Interviewer: The target is a ComF family protein from Atopococcus tabaci: MKWKKQYPHKDFSHTALYVYEGLFREWLQAYKFKGDYRLASFFRSDLRQAIRSLKPIDIIIPIPVSEASLRKRGFNQVEGLLEAASIPFLPVLEHIGRGKKQSEKKRAERLNSPQPFQIKEAFKEKIKNKRVLIVDDVYTTGRTIFHAREVLEKEKTAQIQTLTLAR

The starting design is a minibinder of 73 residues: SRRVRRIAKMVANEVLREVQKKHPNAVVEYMKVREGGNIDVLILITTDKGKILFLARYNFKTGKFEILFEQKL

Here is the predicted structure of the unmutated complex.
């Protein structure tokens, strides 16, 4: 919970399904490398159950891939996991570099890194007053989740929950 | 779920035996089973040359399994 101190008015909590080690780590690496749908579907029941156990959710928002990862991998691994689980989502976030805009207009002071995300214009009205779930594959330092929360909080969402498959 | 675990162990052991033909000291390091309409078994095998990840699917109708995915790591 290393961000609670930096956001004293918000109780940030995060749900992770697995520990990022052993079989899960090797499975995720193989999935990200090959993009195999059969691998993507392996944990679909656990993912569905985890989402069902959370507080009510109106919109599920996957973390977007970076431009570098997209060039290497050719797909968004989080969207692939959601698709394989037949979980509806809205691709609300994009990397600023992907939009050809400069990313330096905003900085994440607590993690000493610039804000990498922006909300696609088409979705700004759709997420207002909505309970949203941010989904990513692995929680490591929490930087990605923090940045995604930051931009979504500015758009007057009603509630933000976060989920990864592992940490 | 005891029956599913028994089938998953049988599948993992058969995959291991095939790997051991080439890598005699291979062992199953991890396995995990997912039950749905079929039984899917994710198997990590460690050999002296590295690790191999398998995804196998057991079909209740035929009583047989197939390898859906194999990746040397």
């Amino acid at each position: 919970m290393k961000w609670k101190k930096q956001y004293p008015h918000k109780d940030f909590s995060h749900t992770a399904l697995y520990v990022y080690e052993g079989l899960f780590r090797e499975w995720l690496q193989a999935y990200k490398f090959k993009g195999d749908y059969r691998l993507a579907s392996f944990f679909r029941s656990d993912l569905r159950q985890a989402i069902r156990s959370l507080k009510p959710i109106d919109i599920i928002i996957p973390i977007p891939v970076s431009e570098a990862s997209l060039r290497k991998r050719g797909f968004n691994q989080v969207e692939g996991l959601l698709e394989a689980a037949s979980i509806p989502f809205l691709p609300v976030l994009e990397h600023i570099g992907r939009g050809k805009k400069q990313s330096e207009k905003k900085r994440a002071e607590r993690l000493n890194s610039p804000q990498p995300f922006q909300i696609k214009e088409a979705f700004k009205e759709k997420i207002k007053n909505k309970r949203v779930l941010i989904v990513d594959d692995v929680y490591t330092t929490g930087r990605t989740i923090f940045h995604a929360r930051e931009v979504l909080e500015k758009e007057k969402t009603a509630q933000i929950q976060t989920l990864t498959l592992a940490r | 779920s005891r029956r599913v675990r028994r089938i998953a162990k049988m599948v993992a052991n058969e995959v291991l035996r095939e790997v051991q033909k080439k890598h005699p000291n291979a062992v199953v390091e991890y396995m995990k089973v997912r039950e749905g309409g079929n039984i899917d078994v994710l198997i990590l095998i460690t050999t002296d040359k590295g690790k191999i990840l398998f995804l196998a699917r057991y079909n209740f109708k035929t009583g047989k399994f197939e390898i859906l995915f194999e990746q040397k790591l």

Where do they meet?

Designer: The binder lays a four-stranded sheet against a mostly helical surface. There the target's L23, W27, L39, F42 and F43 form a hydrophobic patch, bordered by charged residues such as E26, R38 and R44. All the complexes are modelled, so structures and binding outcomes alike are predictions, not measurements.

Interviewer: Binder L55, on strand 3, rests against target R38 and F42. Does L55E make the binder stick better?

Designer: No, predicted binding is worse. The variant has no reliable placement on the target, plausibly because a carboxylate is costly to bury beside F42, even with an arginine nearby.

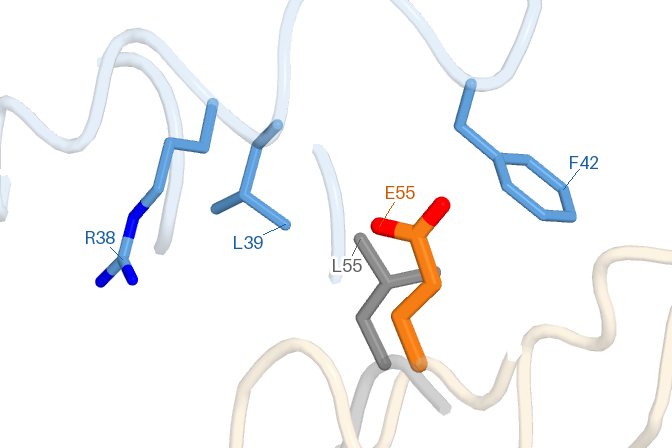
L55E near target R38, L39 and F42, with the old side chain gray, the new one orange and target residues blue. Each close-up shows one of several predicted models, with close polar atoms joined by dashes; the text counts only contacts that most of the models share.

Interviewer: Binder L68, on strand 4, touches target R38 and makes a backbone hydrogen bond to it. Is complex formation favoured or disfavoured by L68W?

Designer: Neither, the prediction is about the same. Tryptophan keeps both interactions with no evident advantage, so leucine stays.

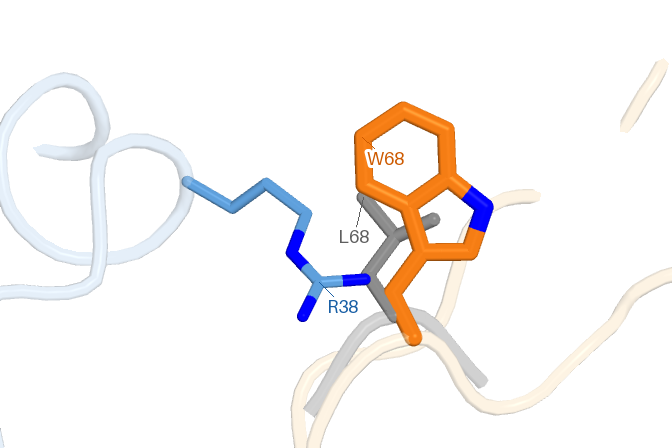
L68W beside target R38.

Interviewer: Back at binder L55, against target R38 and F42, is the effect of L55W on affinity positive, negative or null?

Designer: Negative, as modelled. No dependable pose emerges. Tryptophan is hydrophobic, but its double ring may be too large for the space leucine fills.

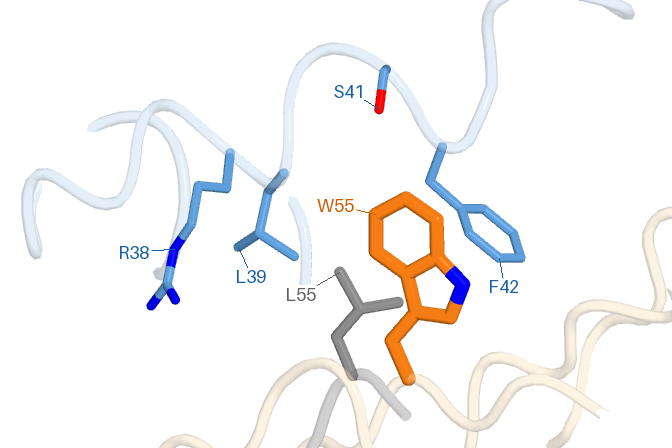
L55W with target R38, L39, S41 and F42.

Interviewer: Binder L44, on strand 2, lies against target L23 and E26. Is binding up, down or flat after L44E?

Designer: Predicted binding is down, and the docking is uncertain. The swap probably sacrifices nonpolar contact with L23 while bringing a negative charge up to E26.

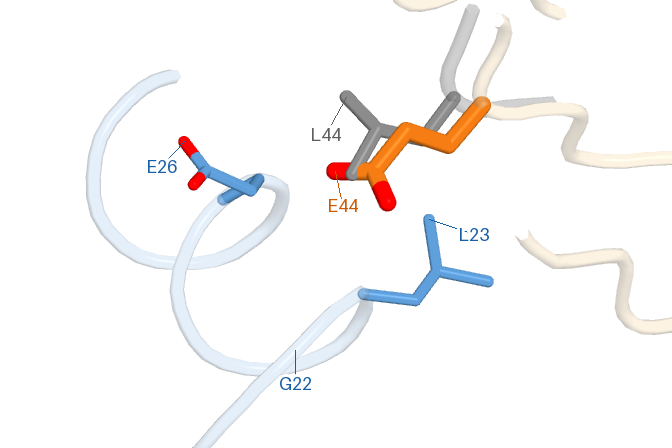
L44E with target G22, L23 and E26.

Interviewer: Binder L53, on strand 3, only grazes target L23, E26, W27 and A30. Is L53R an upgrade?

Designer: No, a large predicted downgrade, with no convincing bound arrangement. Arginine could in principle pair with E26, but its long, charged side chain may not fit these largely nonpolar surroundings.

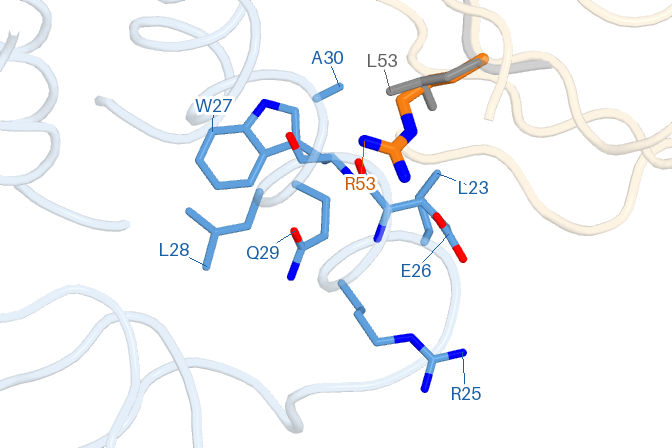
L53R laid onto the earlier design's pose, near target L23, E26, W27 and A30.

Interviewer: Binder L42, on strand 2, nestles among target L23, W27, F42 and F43. How does L42F alter recognition?

Designer: Recognition is predicted to worsen. The new contacts cannot be assigned with confidence, though a rigid ring might crowd the target's aromatic side chains.

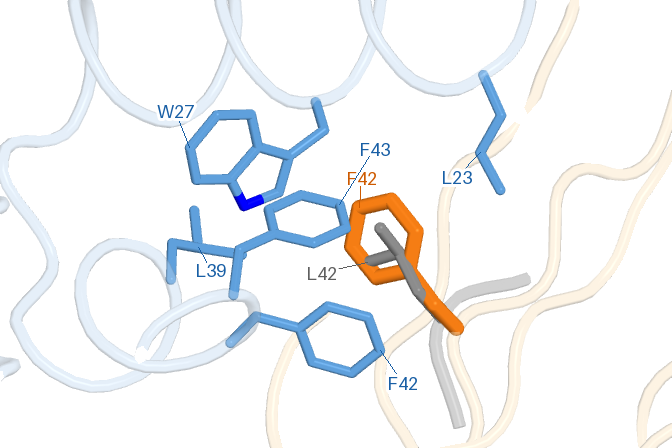
L42F among target L23, W27, L39, F42 and F43.

Interviewer: Binder L68 still has its packing and backbone hydrogen bond with target R38. Does L68F make the binder stick better?

Designer: Yes, predicted binding improves greatly, and this becomes the working design. Phenylalanine keeps both interactions, while binder L44 loses contact with target L23, and binder F69 with target A30 and K34. A flat ring may suit the arginine, but tryptophan brings no such gain, so aromaticity alone is not enough. The contacts don't explain the size of the effect.

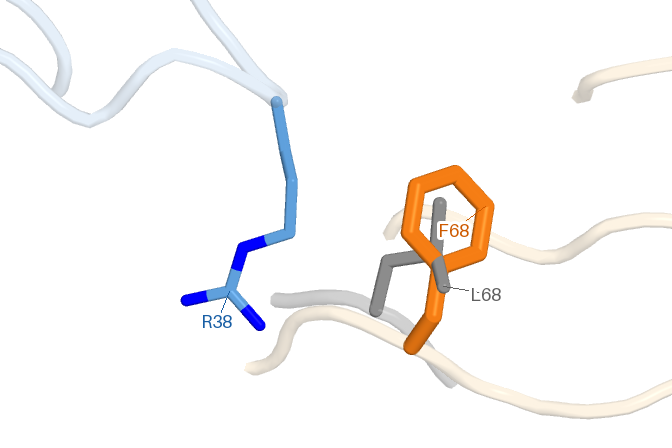
L68F beside target R38.

Interviewer: Binder K32, on strand 1, leans on target F42 and F43. Is complex formation favoured or disfavoured by K32Y?

Designer: Disfavoured in the model. Tyrosine keeps those contacts and adds target L23. Binder R34 shifts from target S41 and R44 toward Y18, F43 and D46, while binder L42 loses target F43. The rearrangement may cost more than it gains, though the contacts leave the cause unclear.

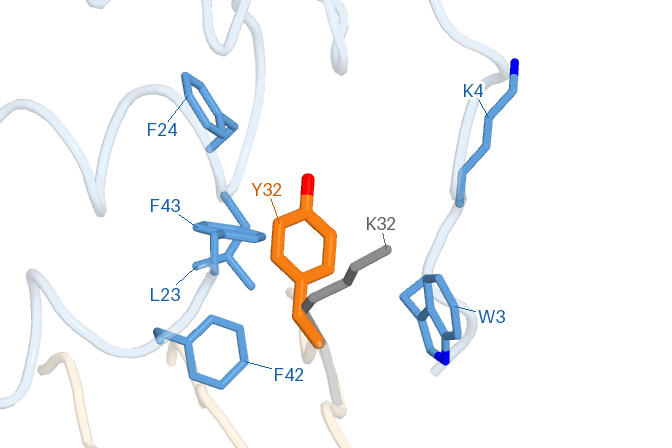
K32Y with the old binder laid onto the new pose, near target L23, F24, F42 and F43.

Interviewer: Binder L42 sits against target L23, W27, F42 and F43. Is the effect of L42N on affinity positive, negative or null?

Designer: Strongly negative, by prediction, with no trustworthy pose. Asparagine is close to leucine in size, so the likely problem is a polar amide giving up water to enter a greasy patch.

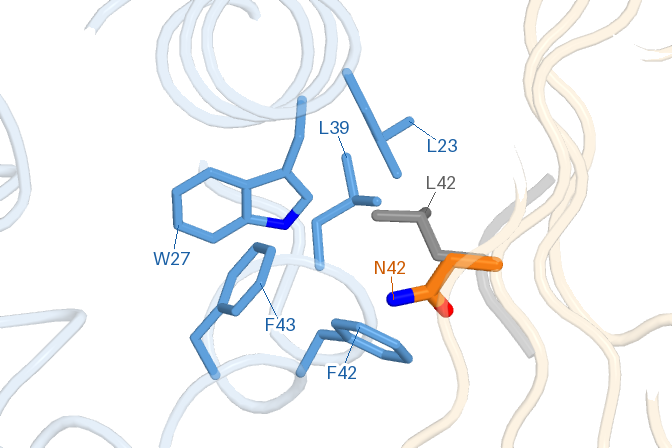
L42N laid onto the earlier design's pose, among target L23, W27, L39, F42 and F43.

Interviewer: Binder R34, on strand 1, hydrogen bonds to the backbone of target S41 and F42, touches F42, and sits near the like charge of R44. Up, down or flat after R34K?

Designer: Predicted binding is up, and the swap joins L68F in the working design. Lysine forms a hydrogen bond to target Y18 and a salt bridge with D46, and lies along F42 and F43. Trading repulsion for attraction probably helps, although binder L42 loses target F43.

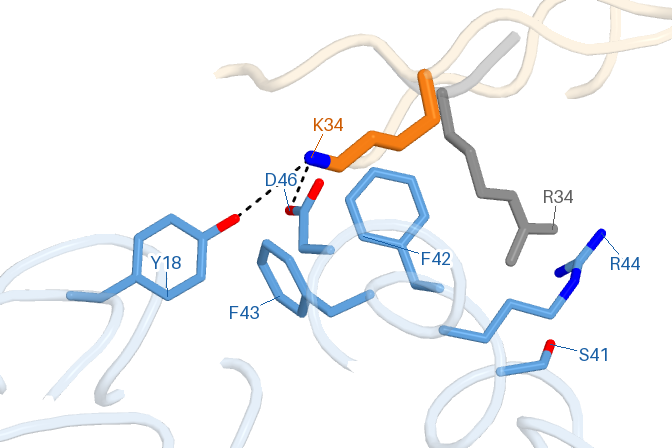
R34K with target Y18, S41, F42, F43, R44 and D46.

Interviewer: Binder Q71, on strand 4, just brushes target A30 and F33. Is Q71W an upgrade?

Designer: No, a steep computed downgrade. Tryptophan meets target Q29, A30, F33 and K34, and binder F69 regains target A30 and K34. However, binder K51 loses its salt bridge with target E26, and binder L55 loses target L39. Bulk at this edge may pull the sheet away from more useful contacts.

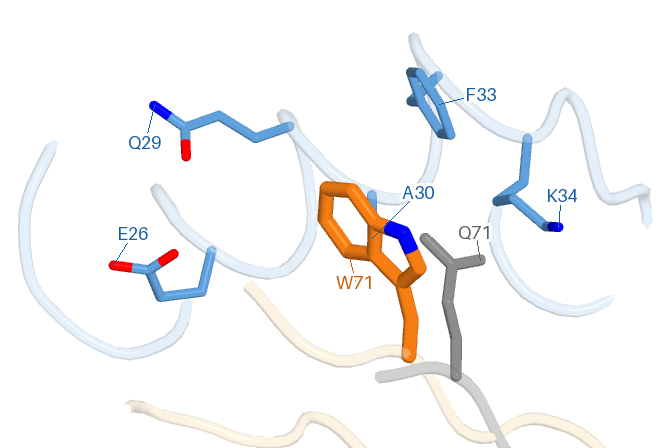
Q71W with target E26, Q29, A30, F33 and K34.

Interviewer: Binder E35, on strand 1, has no consistent contact with the target. How does E35L alter recognition?

Designer: Predicted recognition is essentially unchanged. Leucine finds no lasting partner either, which probably explains it, and glutamate stays.

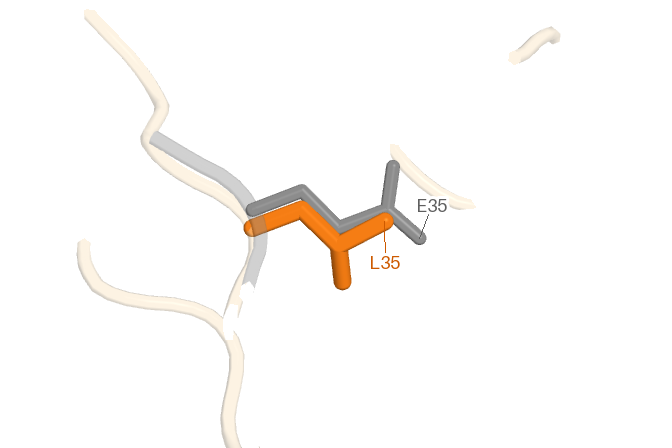
E35L, with no target residue close enough to be drawn.

Interviewer: Binder L42 now touches target L23, W27 and F42. Does L42V make the binder stick better?

Designer: No, predicted binding is far worse, and the binder cannot be placed reliably. Valine is nonpolar but shorter, and may not reach far enough into the patch.

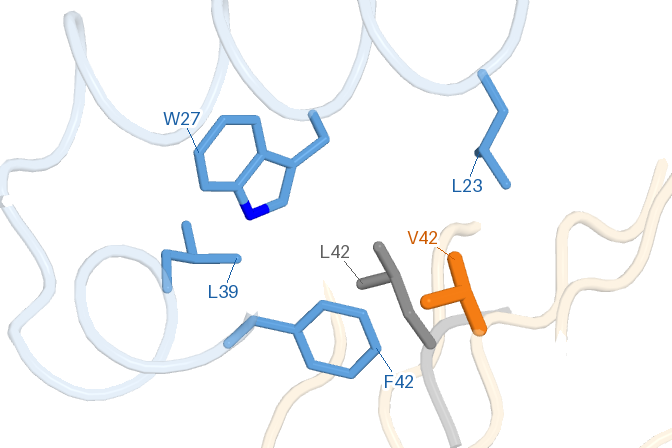
L42V among target L23, W27, L39 and F42.

Interviewer: Binder L53 makes glancing contact with target L23, E26, W27, A30 and now L39. Is complex formation favoured or disfavoured by L53Q?

Designer: Heavily disfavoured in the prediction, with no settled pose. Since neutral glutamine suffers as arginine does, polarity looks like the shared problem. A lightly touching residue can still need particular chemistry.

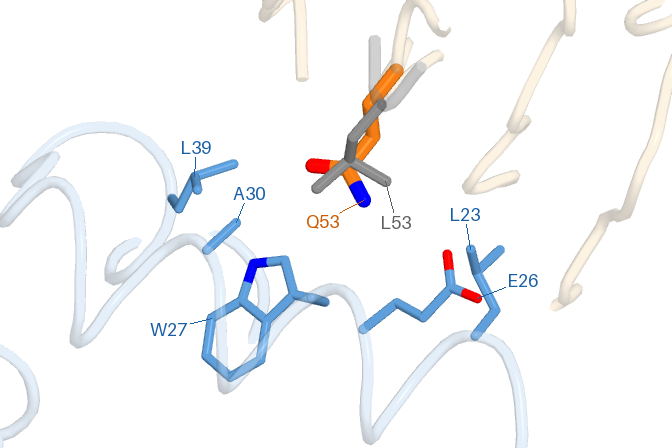
L53Q with target L23, E26, W27, A30 and L39.

Interviewer: Binder V33, on strand 1, makes no regular contact with the target. Is the effect of V33K on affinity positive, negative or null?

Designer: Positive, as computed, so the working design takes it on. The new lysine hydrogen bonds to target Y18, forms a salt bridge with D46, and packs against F42, F43 and D46. Binder M31 gains target L23, F42 and F43, while binder Y30 leaves target G22 and L23, and binder K32 leaves target F42. Strand 1 appears to reseat itself, so the benefit may come from the methionine's packing as well as the lysine.

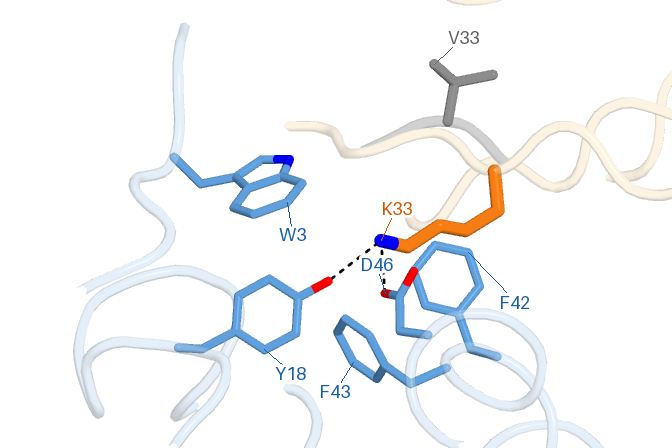
V33K with target W3, Y18, F42, F43 and D46.

Interviewer: In this working design, binder L44 contacts target L23 and E26. Up, down or flat after L44D?

Designer: Sharply down, in the prediction. Aspartate still touches L23 but puts its charge near E26, and binder E35 loses its packing against target R44. Both acids fare badly here, which suggests repulsion from E26.

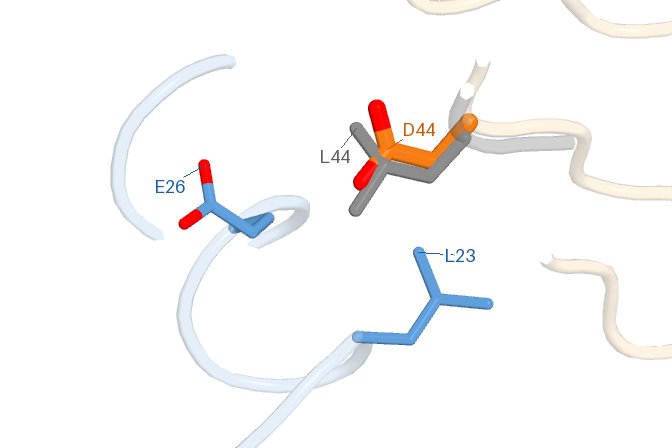
L44D beside target L23 and E26.

Interviewer: Binder L42 still meets target L23, W27 and F42. With V33K in place, is L42V an upgrade?

Designer: No, again a predicted downgrade, though a less severe one. Valine holds L23 and F42 but misses W27. Binder M31 picks up that tryptophan, and binder L55 loses target F42. This fits valine being too short, with methionine perhaps partly compensating.

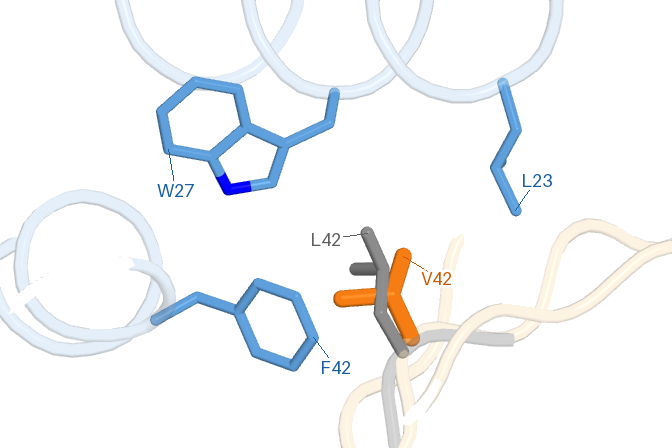
L42V with target L23, W27 and F42.

Interviewer: Binder D40, on strand 2, touches target F42 and forms a salt bridge with R44. How does D40W alter recognition?

Designer: Modelled recognition worsens greatly. Tryptophan keeps F42 but gives up the salt bridge. Binder L55 also loses target L39, and binder F68 its packing on target R38. These losses probably outweigh any relief from binder R57 no longer sitting near target R44.

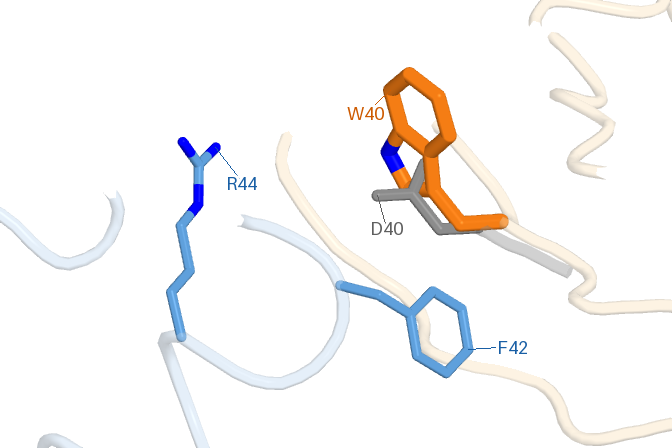
D40W beside target F42 and R44.

Interviewer: Binder L53 still skims target L23, E26, W27, A30 and L39. Does L53M make the binder stick better?

Designer: No, predicted binding stays roughly where it was, and leucine remains. Methionine sits more firmly against E26, W27, A30 and L39. Binder F69 gains target R38, while binder L73 loses target E26. A flexible nonpolar side chain seems acceptable here, but the added contact brings no clear gain.

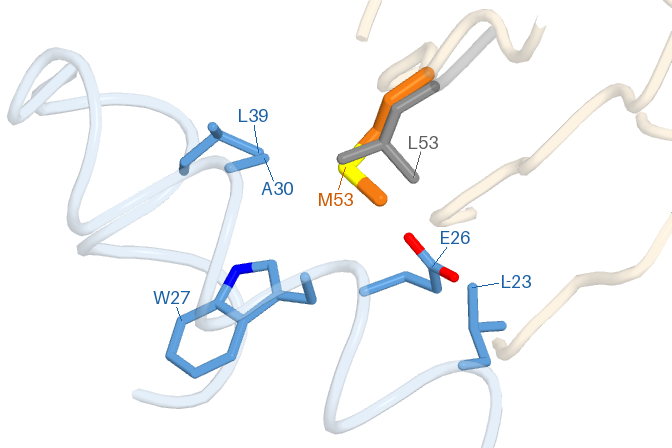
L53M with target L23, E26, W27, A30 and L39.

Interviewer: Which design comes out best overall?

Designer: The one carrying L68F, R34K and V33K, which is predicted to bind far better than the start: SRRVRRIAKMVANEVLREVQKKHPNAVVEYMKKKEGGNIDVLILITTDKGKILFLARYNFKTGKFEIFFEQKL

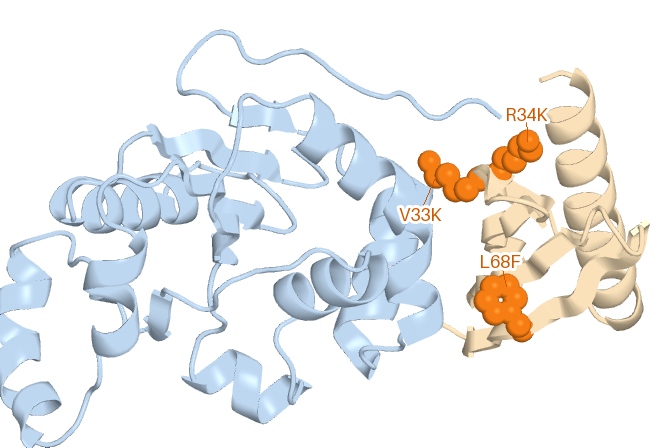
The whole final complex, with the target pale blue, the binder pale orange and the side chains changed by V33K, R34K and L68F as orange spheres.

Interviewer: What does this target want from a binder?

Designer: The predictions favour a nonpolar centre of closely fitted side chains. Binder M31, L42, L44 and L55 cover the target's hydrophobic patch. Leucine beats larger, shorter and polar replacements at binder position 42, and position 53 accepts leucine or methionine. At 68, phenylalanine does better against target R38 than leucine or tryptophan, with binder F69 alongside on target D36 and L39.

Around that centre, they favour complementary charges. A strand 1 lysine reaches target Y18 and D46, a role that passes from binder K34 to K33. Binder D40 pairs with target R44, as does binder E35 in the final complex, so its earlier indifference to a swap may no longer hold. Binder K51 pairs with target E26.

They argue against acids at binder positions 44 and 55, polar side chains at 42 and 53, tyrosine at 32, and tryptophan at 40, 55 or 71. A larger side chain can touch more of the target and still lower predicted binding, so each swap is best judged by what happens across the whole interface.